Biochemist: What are we starting from?

Structural biologist: A nanobody of 118 residues, facing an SseB C-terminal domain-containing protein from Arenimonas oryziterrae. Every structure and outcome here is computed, so a change in binding is a prediction and never a measurement.

Biochemist: The target sequence is MSAEWEQLDRTAKSAMTAVLKKYRDVQCAYLLKRFDEGGVSHFTLSIVFDGEANSEAINAAISAFAGVAPPEKELEVLLLTPDLQRKVIAQAKAEPFYVRD

The starting nanobody is QVQLVESGGGLVRPGGSLRLSCAASGSTDNIYRMGWYRQAPGKQRELVARILYTGITEYADSVKGRFTISRDNAKNAVYLQMNSLKPEDTAVYYCNALQITGDLYDYWGQGTQVTVSS

In silico complex, binder last:
């Protein structure tokens, strides 16, 4: 992953953490990389909620990403069903960038 | 790694039908979404149809009512039934699979040509 992607990864996680803390129903969040034949193509935000997805929290995170990213860097949002969440945790060994206190 | 193998393309007259098939092989755990994209000469690749492992589907407006996507999770296969074909459907059709194994991985087939011509 290039230095540009690493820098954006760090700044985006910081910016999104600051807004996600405001939403009690957000359990945790992941920033995943999407790969194609040319390497990393964009980031995917996955948020785990206590219950139903909270669009206000999702939109706040999208806005936070847009505030630190170049306009050409898109953020995809992938909502986790409980089944998909189990797969992500079990298979990905992914670490969330945000976990509720 | 996931390999995608497409079949079913060909030449057909306007109004005709074709059925595309795509089978995934290799490390096929956690294939979240499969789908079909197409690219006509001089145009960008565009979504035709995609289907989640849950059965939820999405179609491009230009094919709604004419094309049907389906998926066999046991075989890790996806199918595109194309009815009422029009000349503007002429393109190379690509199978795509999105695998989630931590990060997200897109896999693409080699493409199969569909030509609709009188």
């Amino acid at each position: 992953m290039s230095a540009e992607w690493e820098q954006l990864d760090r700044t985006a996680k910081s910016a999104m953490t600051a807004v996600l803390k405001k939403y009690r129903d957000v359990q945790c969040a992941y920033l995943l990389k999407r790969f194609d034949e040319g390497g990393v193509s964009h980031f995917t935000l996955s948020i785990v909620f206590d219950g139903e997805a909270n669009s206000e929290a999702i939109n706040a995170a999208i806005s936070a990403f847009a505030g630190v990213a170049p306009p050409e860097k898109e953020l995809e949002v992938l909502l986790l069903t409980p089944d998909l969440q189990r797969k992500v945790i079990a298979q990905a060994k992914a670490e969330p960038f945000y976990v509720r206190d | 790694q996931v390999q995608l193998v497409e079949s079913g393309g060909g030449l057909v007259r306007p109004g005709g039908s074709l059925r595309l098939s795509c089978a995934a092989s290799g490390s096929t755990d956690n294939i979240y979404r499969m789908g079909w994209y197409r690219q006509a000469p001089g145009k960008q690749r565009e979504l035709v149809a995609r289907i989640l492992y849950t059965g939820i589907t999405e179609y491009a407006d230009s094919v709604k009512g004419r094309f049907t996507i389906s998926r066999d999770n046991a075989k890790n296969a996806v199918y595109l039934q194309m009815n009422s074909l029009k000349p503007e459907d002429t393109a190379v059709y690509y199978c795509n699979a999105l695998q989630i194994t931590g990060d997200l991985y897109d896999y693409w087939g080699q493409g199969t040509q569909v030509t609709v011509s009188s």

How do they sit together?

Structural biologist: Numbering runs sequentially along each chain, with no antibody scheme. CDR3 lies along a target strand, where the binder's Leu104 makes backbone hydrogen bonds with Lys33 and Phe35 and rests its side chain against Leu32, Arg34 and Thr44. The binder's Asp103 and Asp106 form salt bridges with Lys33 and Arg34 respectively, Tyr105 lies on Phe35, and Leu98 touches Arg34.

In CDR1, Tyr32 contacts the target's Leu78 and Leu84, while Arg33 sits near the like charge of the target's Arg34. From CDR2, Tyr53 hydrogen-bonds to the target's Thr81.

Biochemist: The first trial is Y105K, in CDR3. What happens?

Structural biologist: It scores below the starting design. Tyrosine lies against the target's Phe35, but with lysine the prediction cannot place the binder reliably. Adding positive charge beside a strand that already carries Lys33 and Arg34 may be unfavorable, though there are no dependable contacts to confirm that.

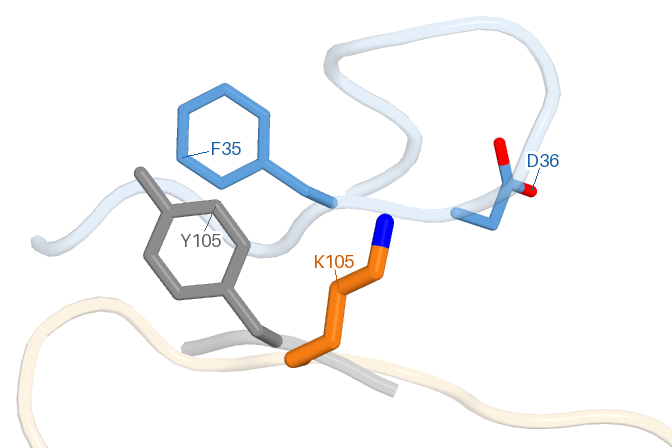
Y105K near the target's Phe35 and Asp36, with the old side chain gray, the new one orange and target residues blue. Dashes in these pictures mark polar contacts in a single prediction; a bond that most other predictions lack is treated as absent in the text.

Biochemist: What about L104I, next door?

Structural biologist: Predicted affinity is essentially unchanged. Isoleucine reaches the target's Leu32, Arg34 and Thr44 just as leucine does, and the backbone pairing holds. The site seems to accept either shape of this hydrophobic side chain. The starting design remains the current lead.

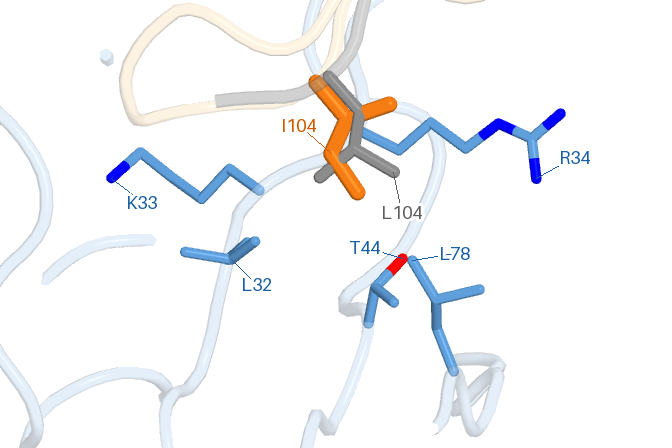
L104I beside the target's Leu32, Lys33, Arg34, Thr44 and Leu78.

Biochemist: And T101N, earlier in the same loop?

Structural biologist: The modelled interface improves, and this becomes the current lead. Threonine only grazes Gln91 and Ala92 on a target helix, and asparagine only grazes Ala92, so the contacts don't explain the gain. Asparagine adopts turn conformations more readily than threonine, which might suit the loop.

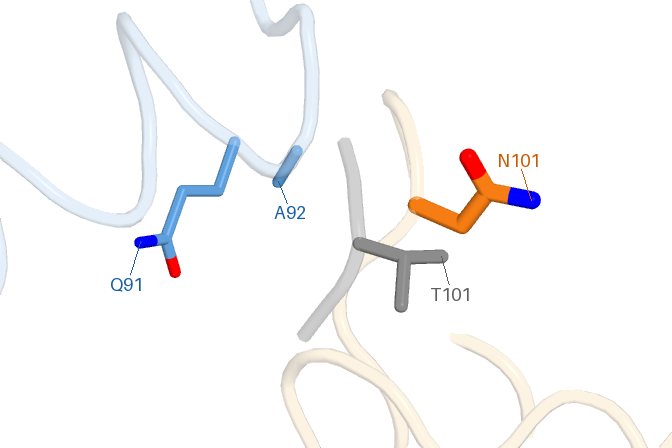
T101N near the target's Gln91 and Ala92.

Biochemist: With Asn101 in place, what does Y32I do in CDR1?

Structural biologist: Predicted affinity increases substantially, and the swap is kept. Tyrosine contacts the target's Leu78 and Leu84, whereas isoleucine sits on Leu84 and Lys87, both in the helix.

Other contacts shift too. The binder's Arg50 gains a salt bridge to Glu76, Ile100 meets Gln91, and Gly102 makes a backbone hydrogen bond with Gln91. In exchange, Leu98 leaves the target's Arg34, and Asp103 loses its salt bridge and hydrogen bond to Lys33. I infer that the smaller side chain lets the binder settle more closely against the helix.

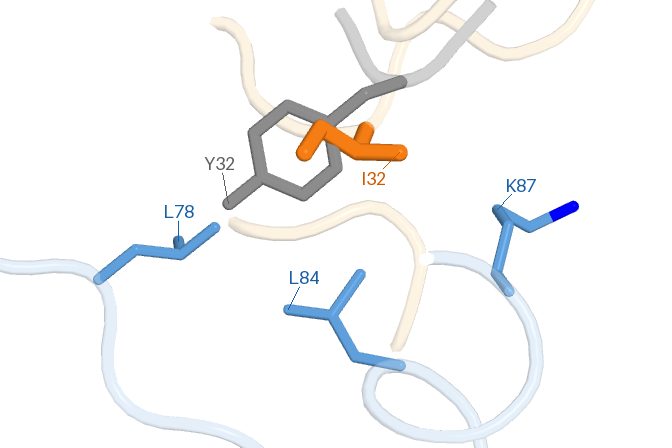
Y32I with the target's Leu78, Leu84 and Lys87.

Biochemist: D106Q takes a charge out of CDR3. How does it fare?

Structural biologist: It scores above the current lead and replaces it. The salt bridge to the target's Arg34 goes, but glutamine lies along that arginine, keeps the backbone bond to Phe35 and adds a hydrogen bond to Asp36. The binder's Leu98 regains Arg34, while framework Trp108 loses a backbone hydrogen bond to Glu37.

A neutral amide may suit a spot between opposite charges, since it can donate a hydrogen bond to Asp36, which aspartate would repel. The current lead now carries T101N+Y32I+D106Q.

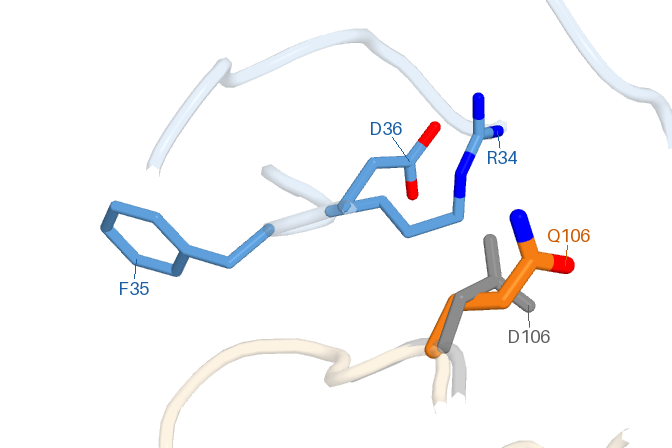
D106Q alongside the target's Arg34, Phe35 and Asp36.

Biochemist: Back to position 105, then, with Y105T?

Structural biologist: The modelled interface holds level, so tyrosine stays. Threonine hardly reaches the target's Phe35, which suggests that the aromatic contact contributes little. It also suggests that lysine's trouble comes from something other than the missing ring.

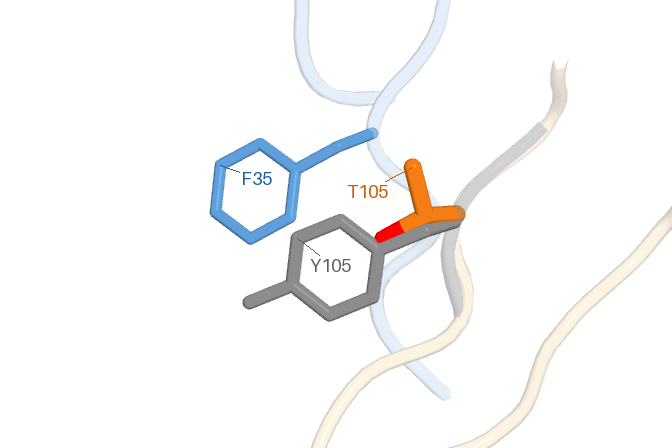
Y105T next to the target's Phe35.

Biochemist: What comes of N30H in CDR1?

Structural biologist: It scores about the same as the current lead and isn't adopted. Like asparagine, histidine hydrogen-bonds to the target's Lys87 and Gln91 and rests against Gln91. Both side chains can donate and accept hydrogen bonds at a similar reach, which probably makes them interchangeable here.

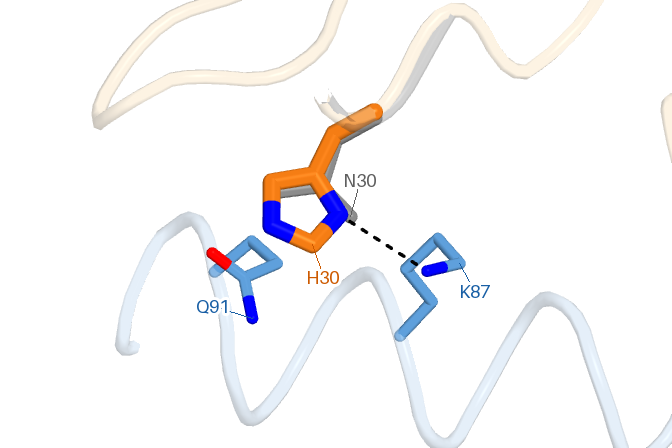
N30H facing the target's Lys87 and Gln91.

Biochemist: And I100L, where CDR3 meets that helix?

Structural biologist: There is no clear change in predicted affinity. Isoleucine covers the target's Lys87, Val88, Gln91 and Ala92, and leucine covers all but Ala92. The binder's Tyr53 gains a hydrogen bond to Asp83, while Asn30 and Ile32 lose some contact with the helix. These adjustments apparently balance out, and Ile100 stays.

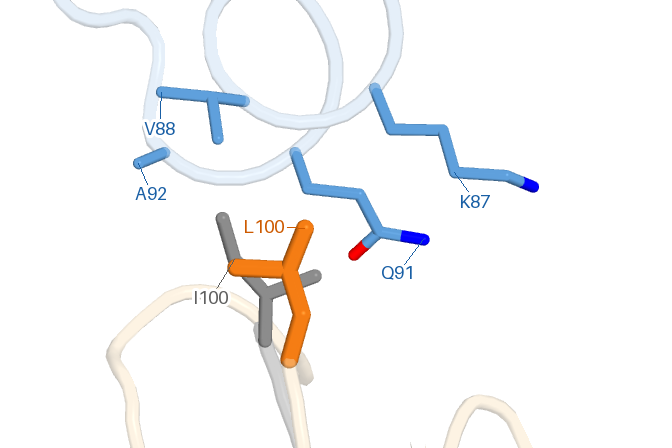
I100L against the target's Lys87, Val88, Gln91 and Ala92.

Biochemist: What does L104S do?

Structural biologist: The modelled interface deteriorates sharply. Leucine fills the space by the target's Leu32, Arg34 and Thr44, and with serine no trustworthy binding arrangement emerges. A small polar side chain would leave that surface uncovered, so leucine may be anchoring the paired strands.

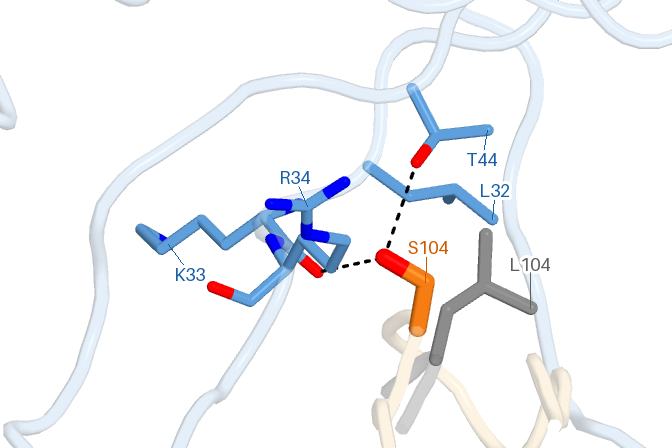
L104S with the target's Leu32, Lys33, Arg34 and Thr44.

Biochemist: G102I puts a side chain where there was none. What follows?

Structural biologist: Predicted affinity stays about where it is, and glycine is retained. The backbone hydrogen bond to the target's Gln91 persists, and the binder's Trp108 recovers its backbone bond to Glu37. Isoleucine makes no packing contact of its own, so this position seems to work through its main chain.

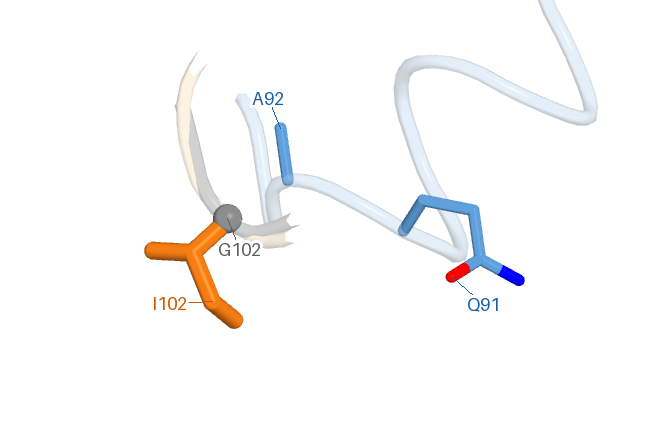
G102I near the target's Gln91 and Ala92.

Biochemist: How about N30Y?

Structural biologist: This one scores below the current lead. Tyrosine still leans on the target's Gln91 but lacks asparagine's hydrogen bonds to Lys87 and Gln91. The binder's Ile32 and Ile100 also lose Lys87, and Tyr53 loses its bond to the Asp83 backbone. Histidine fits here, so a ring is acceptable. More likely, tyrosine holds its polar group too far out and disturbs its neighbors.

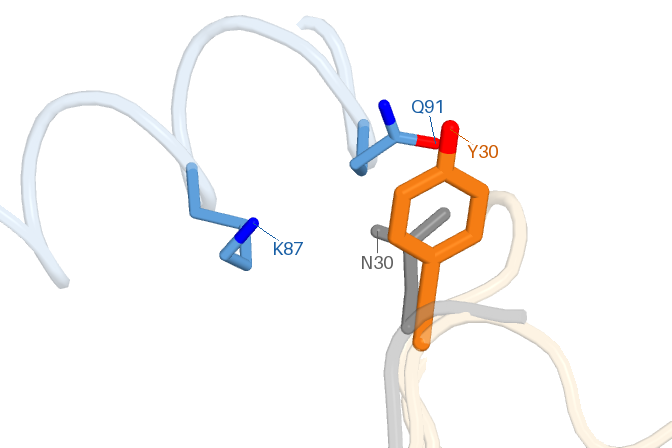
N30Y beside the target's Lys87 and Gln91.

Biochemist: Y105W enlarges the ring at 105. With what result?

Structural biologist: The modelled interface is neither better nor worse, so the swap is dropped. Tryptophan lies on the target's Phe35 as tyrosine does, while the binder's Tyr53 loses its bond to the Asp83 backbone. With threonine, tyrosine and tryptophan all comparable, size seems to matter little here.

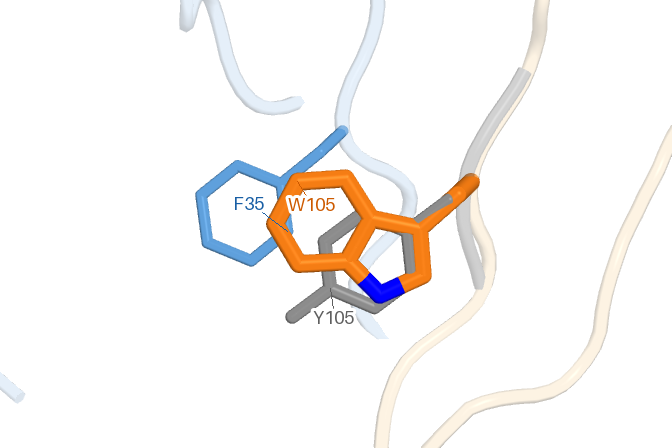
Y105W next to the target's Phe35.

Biochemist: And L104N?

Structural biologist: Predicted affinity decreases steeply. As with serine, the binder has no reliable placement, so I can't describe new contacts. Asparagine is close to leucine in size and shape, which points to polarity as the problem beside the target's Leu32 and the hydrocarbon stem of Arg34.

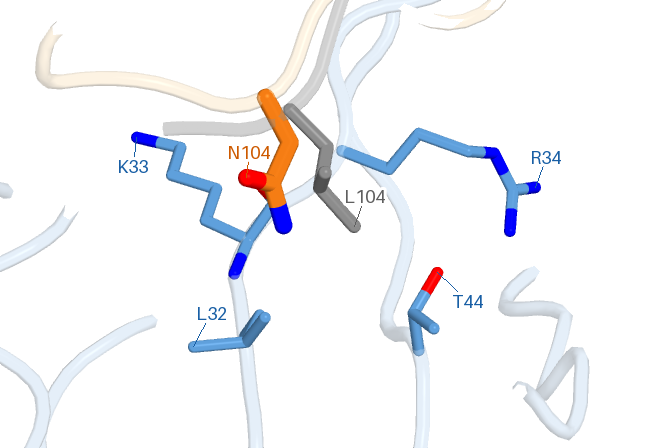
L104N, laid onto the earlier design's pose, with the target's Leu32, Lys33, Arg34 and Thr44.

Biochemist: What happens with L104V?

Structural biologist: It scores below the current lead. Valine preserves the backbone pairing and the contacts with the target's Leu32 and Arg34, but falls short of Thr44. The binder's Leu98, Ile100 and Trp108 also lose contact with Arg34, Lys87 and Glu37 respectively. Since isoleucine is also branched next to the backbone and is tolerated, valine's shorter reach is the likelier cause.

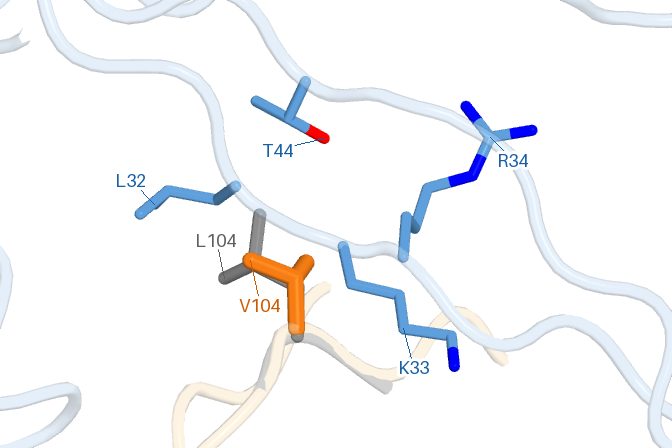
L104V among the target's Leu32, Lys33, Arg34 and Thr44.

Biochemist: And I100S, on the helix side?

Structural biologist: The modelled interface deteriorates markedly. Serine offers a hydrogen bond to the target's Gln91 in place of isoleucine's broad cover from Lys87 to Ala92. The binder's Gly102 loses its backbone bond to Gln91, Asn30 no longer rests on that residue, and Tyr53 trades its Asp83 bond for contact with Leu84. Leucine serves here as well as isoleucine, so hydrophobic bulk appears to be what counts.

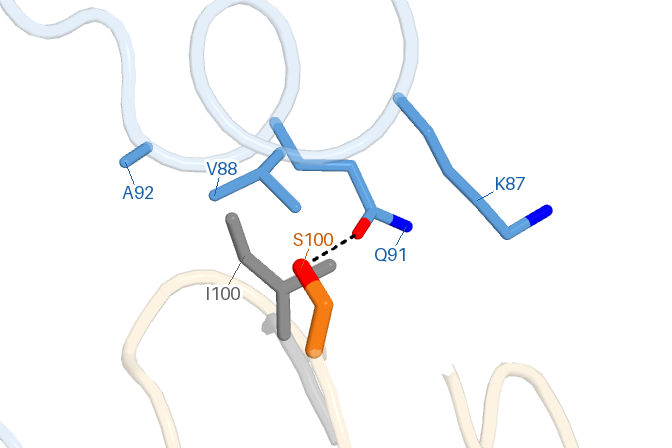
I100S facing the target's Lys87, Val88, Gln91 and Ala92.

Biochemist: What is the effect of R33N in the binder's CDR1?

Structural biologist: A large decrease in predicted affinity. In the current lead, the binder's Arg33 forms a salt bridge with the target's Glu76. Asparagine, shorter and neutral, only brushes Leu78, and a new hydrogen bond from the binder's Trp108 to Asp36 doesn't compensate. The charge pair looks important, even though this arginine starts out near a like charge.

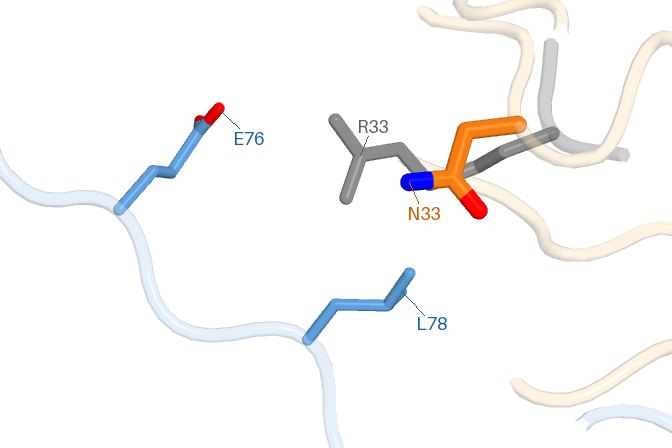
R33N with the target's Glu76 and Leu78.

Biochemist: What about D103W in CDR3?

Structural biologist: It scores far below the current lead. Tryptophan keeps aspartate's contacts with the target's Lys33 and Phe35 and adds Met1, so the contacts alone don't account for the drop. Aspartate may offer a useful negative charge near Lys33 even without a salt bridge, or it may support the loop's shape.

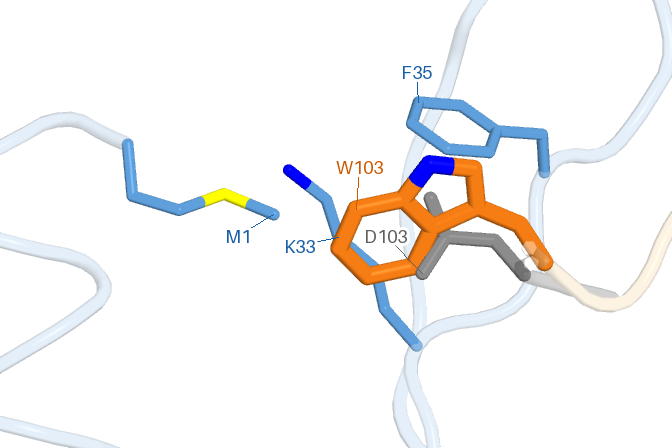
D103W near the target's Met1, Lys33 and Phe35.

Biochemist: And L104T?

Structural biologist: Predicted affinity decreases greatly. Threonine keeps the backbone pairing, touches the target's Leu32 and Arg34, and even adds a hydrogen bond to the Lys33 backbone. But it misses Thr44, and the binder's Ile100 and Trp108 lose Lys87 and Glu37. It is about valine's size yet fares worse, which suggests that polarity adds a penalty beyond shortness.

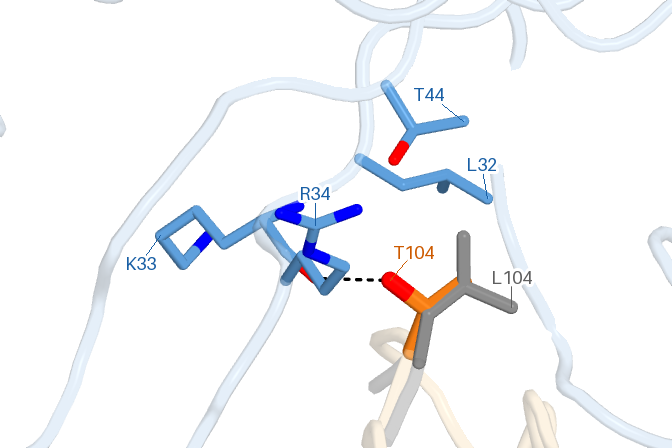
L104T beside the target's Leu32, Lys33, Arg34 and Thr44.

Biochemist: Which design comes out best overall?

Structural biologist: The one carrying Y32I+T101N+D106Q. It scores far above the start, and its interface is predicted with confidence. Its sequence is QVQLVESGGGLVRPGGSLRLSCAASGSTDNIIRMGWYRQAPGKQRELVARILYTGITEYADSVKGRFTISRDNAKNAVYLQMNSLKPEDTAVYYCNALQINGDLYQYWGQGTQVTVSS

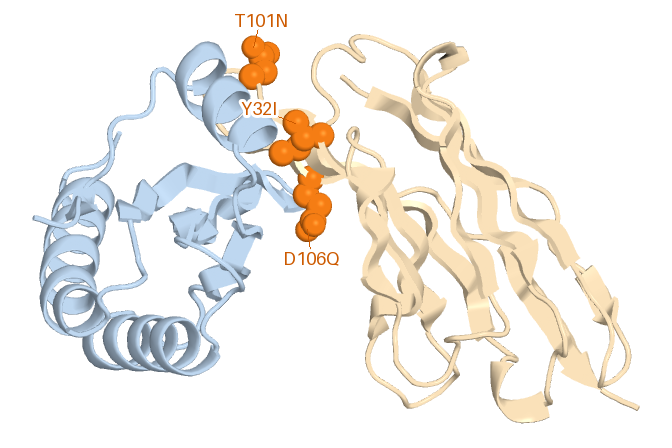
The whole final complex, with the target pale blue, the binder pale orange and the side chains that differ from the start as orange spheres.

Biochemist: So what does this target want from a binder?

Structural biologist: The predictions favor a CDR3 that pairs with the target's strand at Lys33 and Phe35 while covering the helix from Lys87 to Ala92. Binder positions 104 and 100 appear to anchor those respective surfaces, and each does best with leucine or isoleucine. Arg33 supplies a valuable positive charge at the target's Glu76, alongside Arg50.

Around that core, they favor isoleucine over tyrosine at binder position 32, asparagine or histidine at 30, asparagine at 101, aspartate at 103, and neutral glutamine at 106. Position 102 accepts glycine or isoleucine, and 105 takes neutral side chains of very different sizes.

They disfavor polar or shorter residues at 104, serine at 100, loss of the arginine at 33, tyrosine at 30, tryptophan at 103 and lysine at 105. At the anchors, an added hydrogen bond does not make up for lost hydrophobic packing in these models.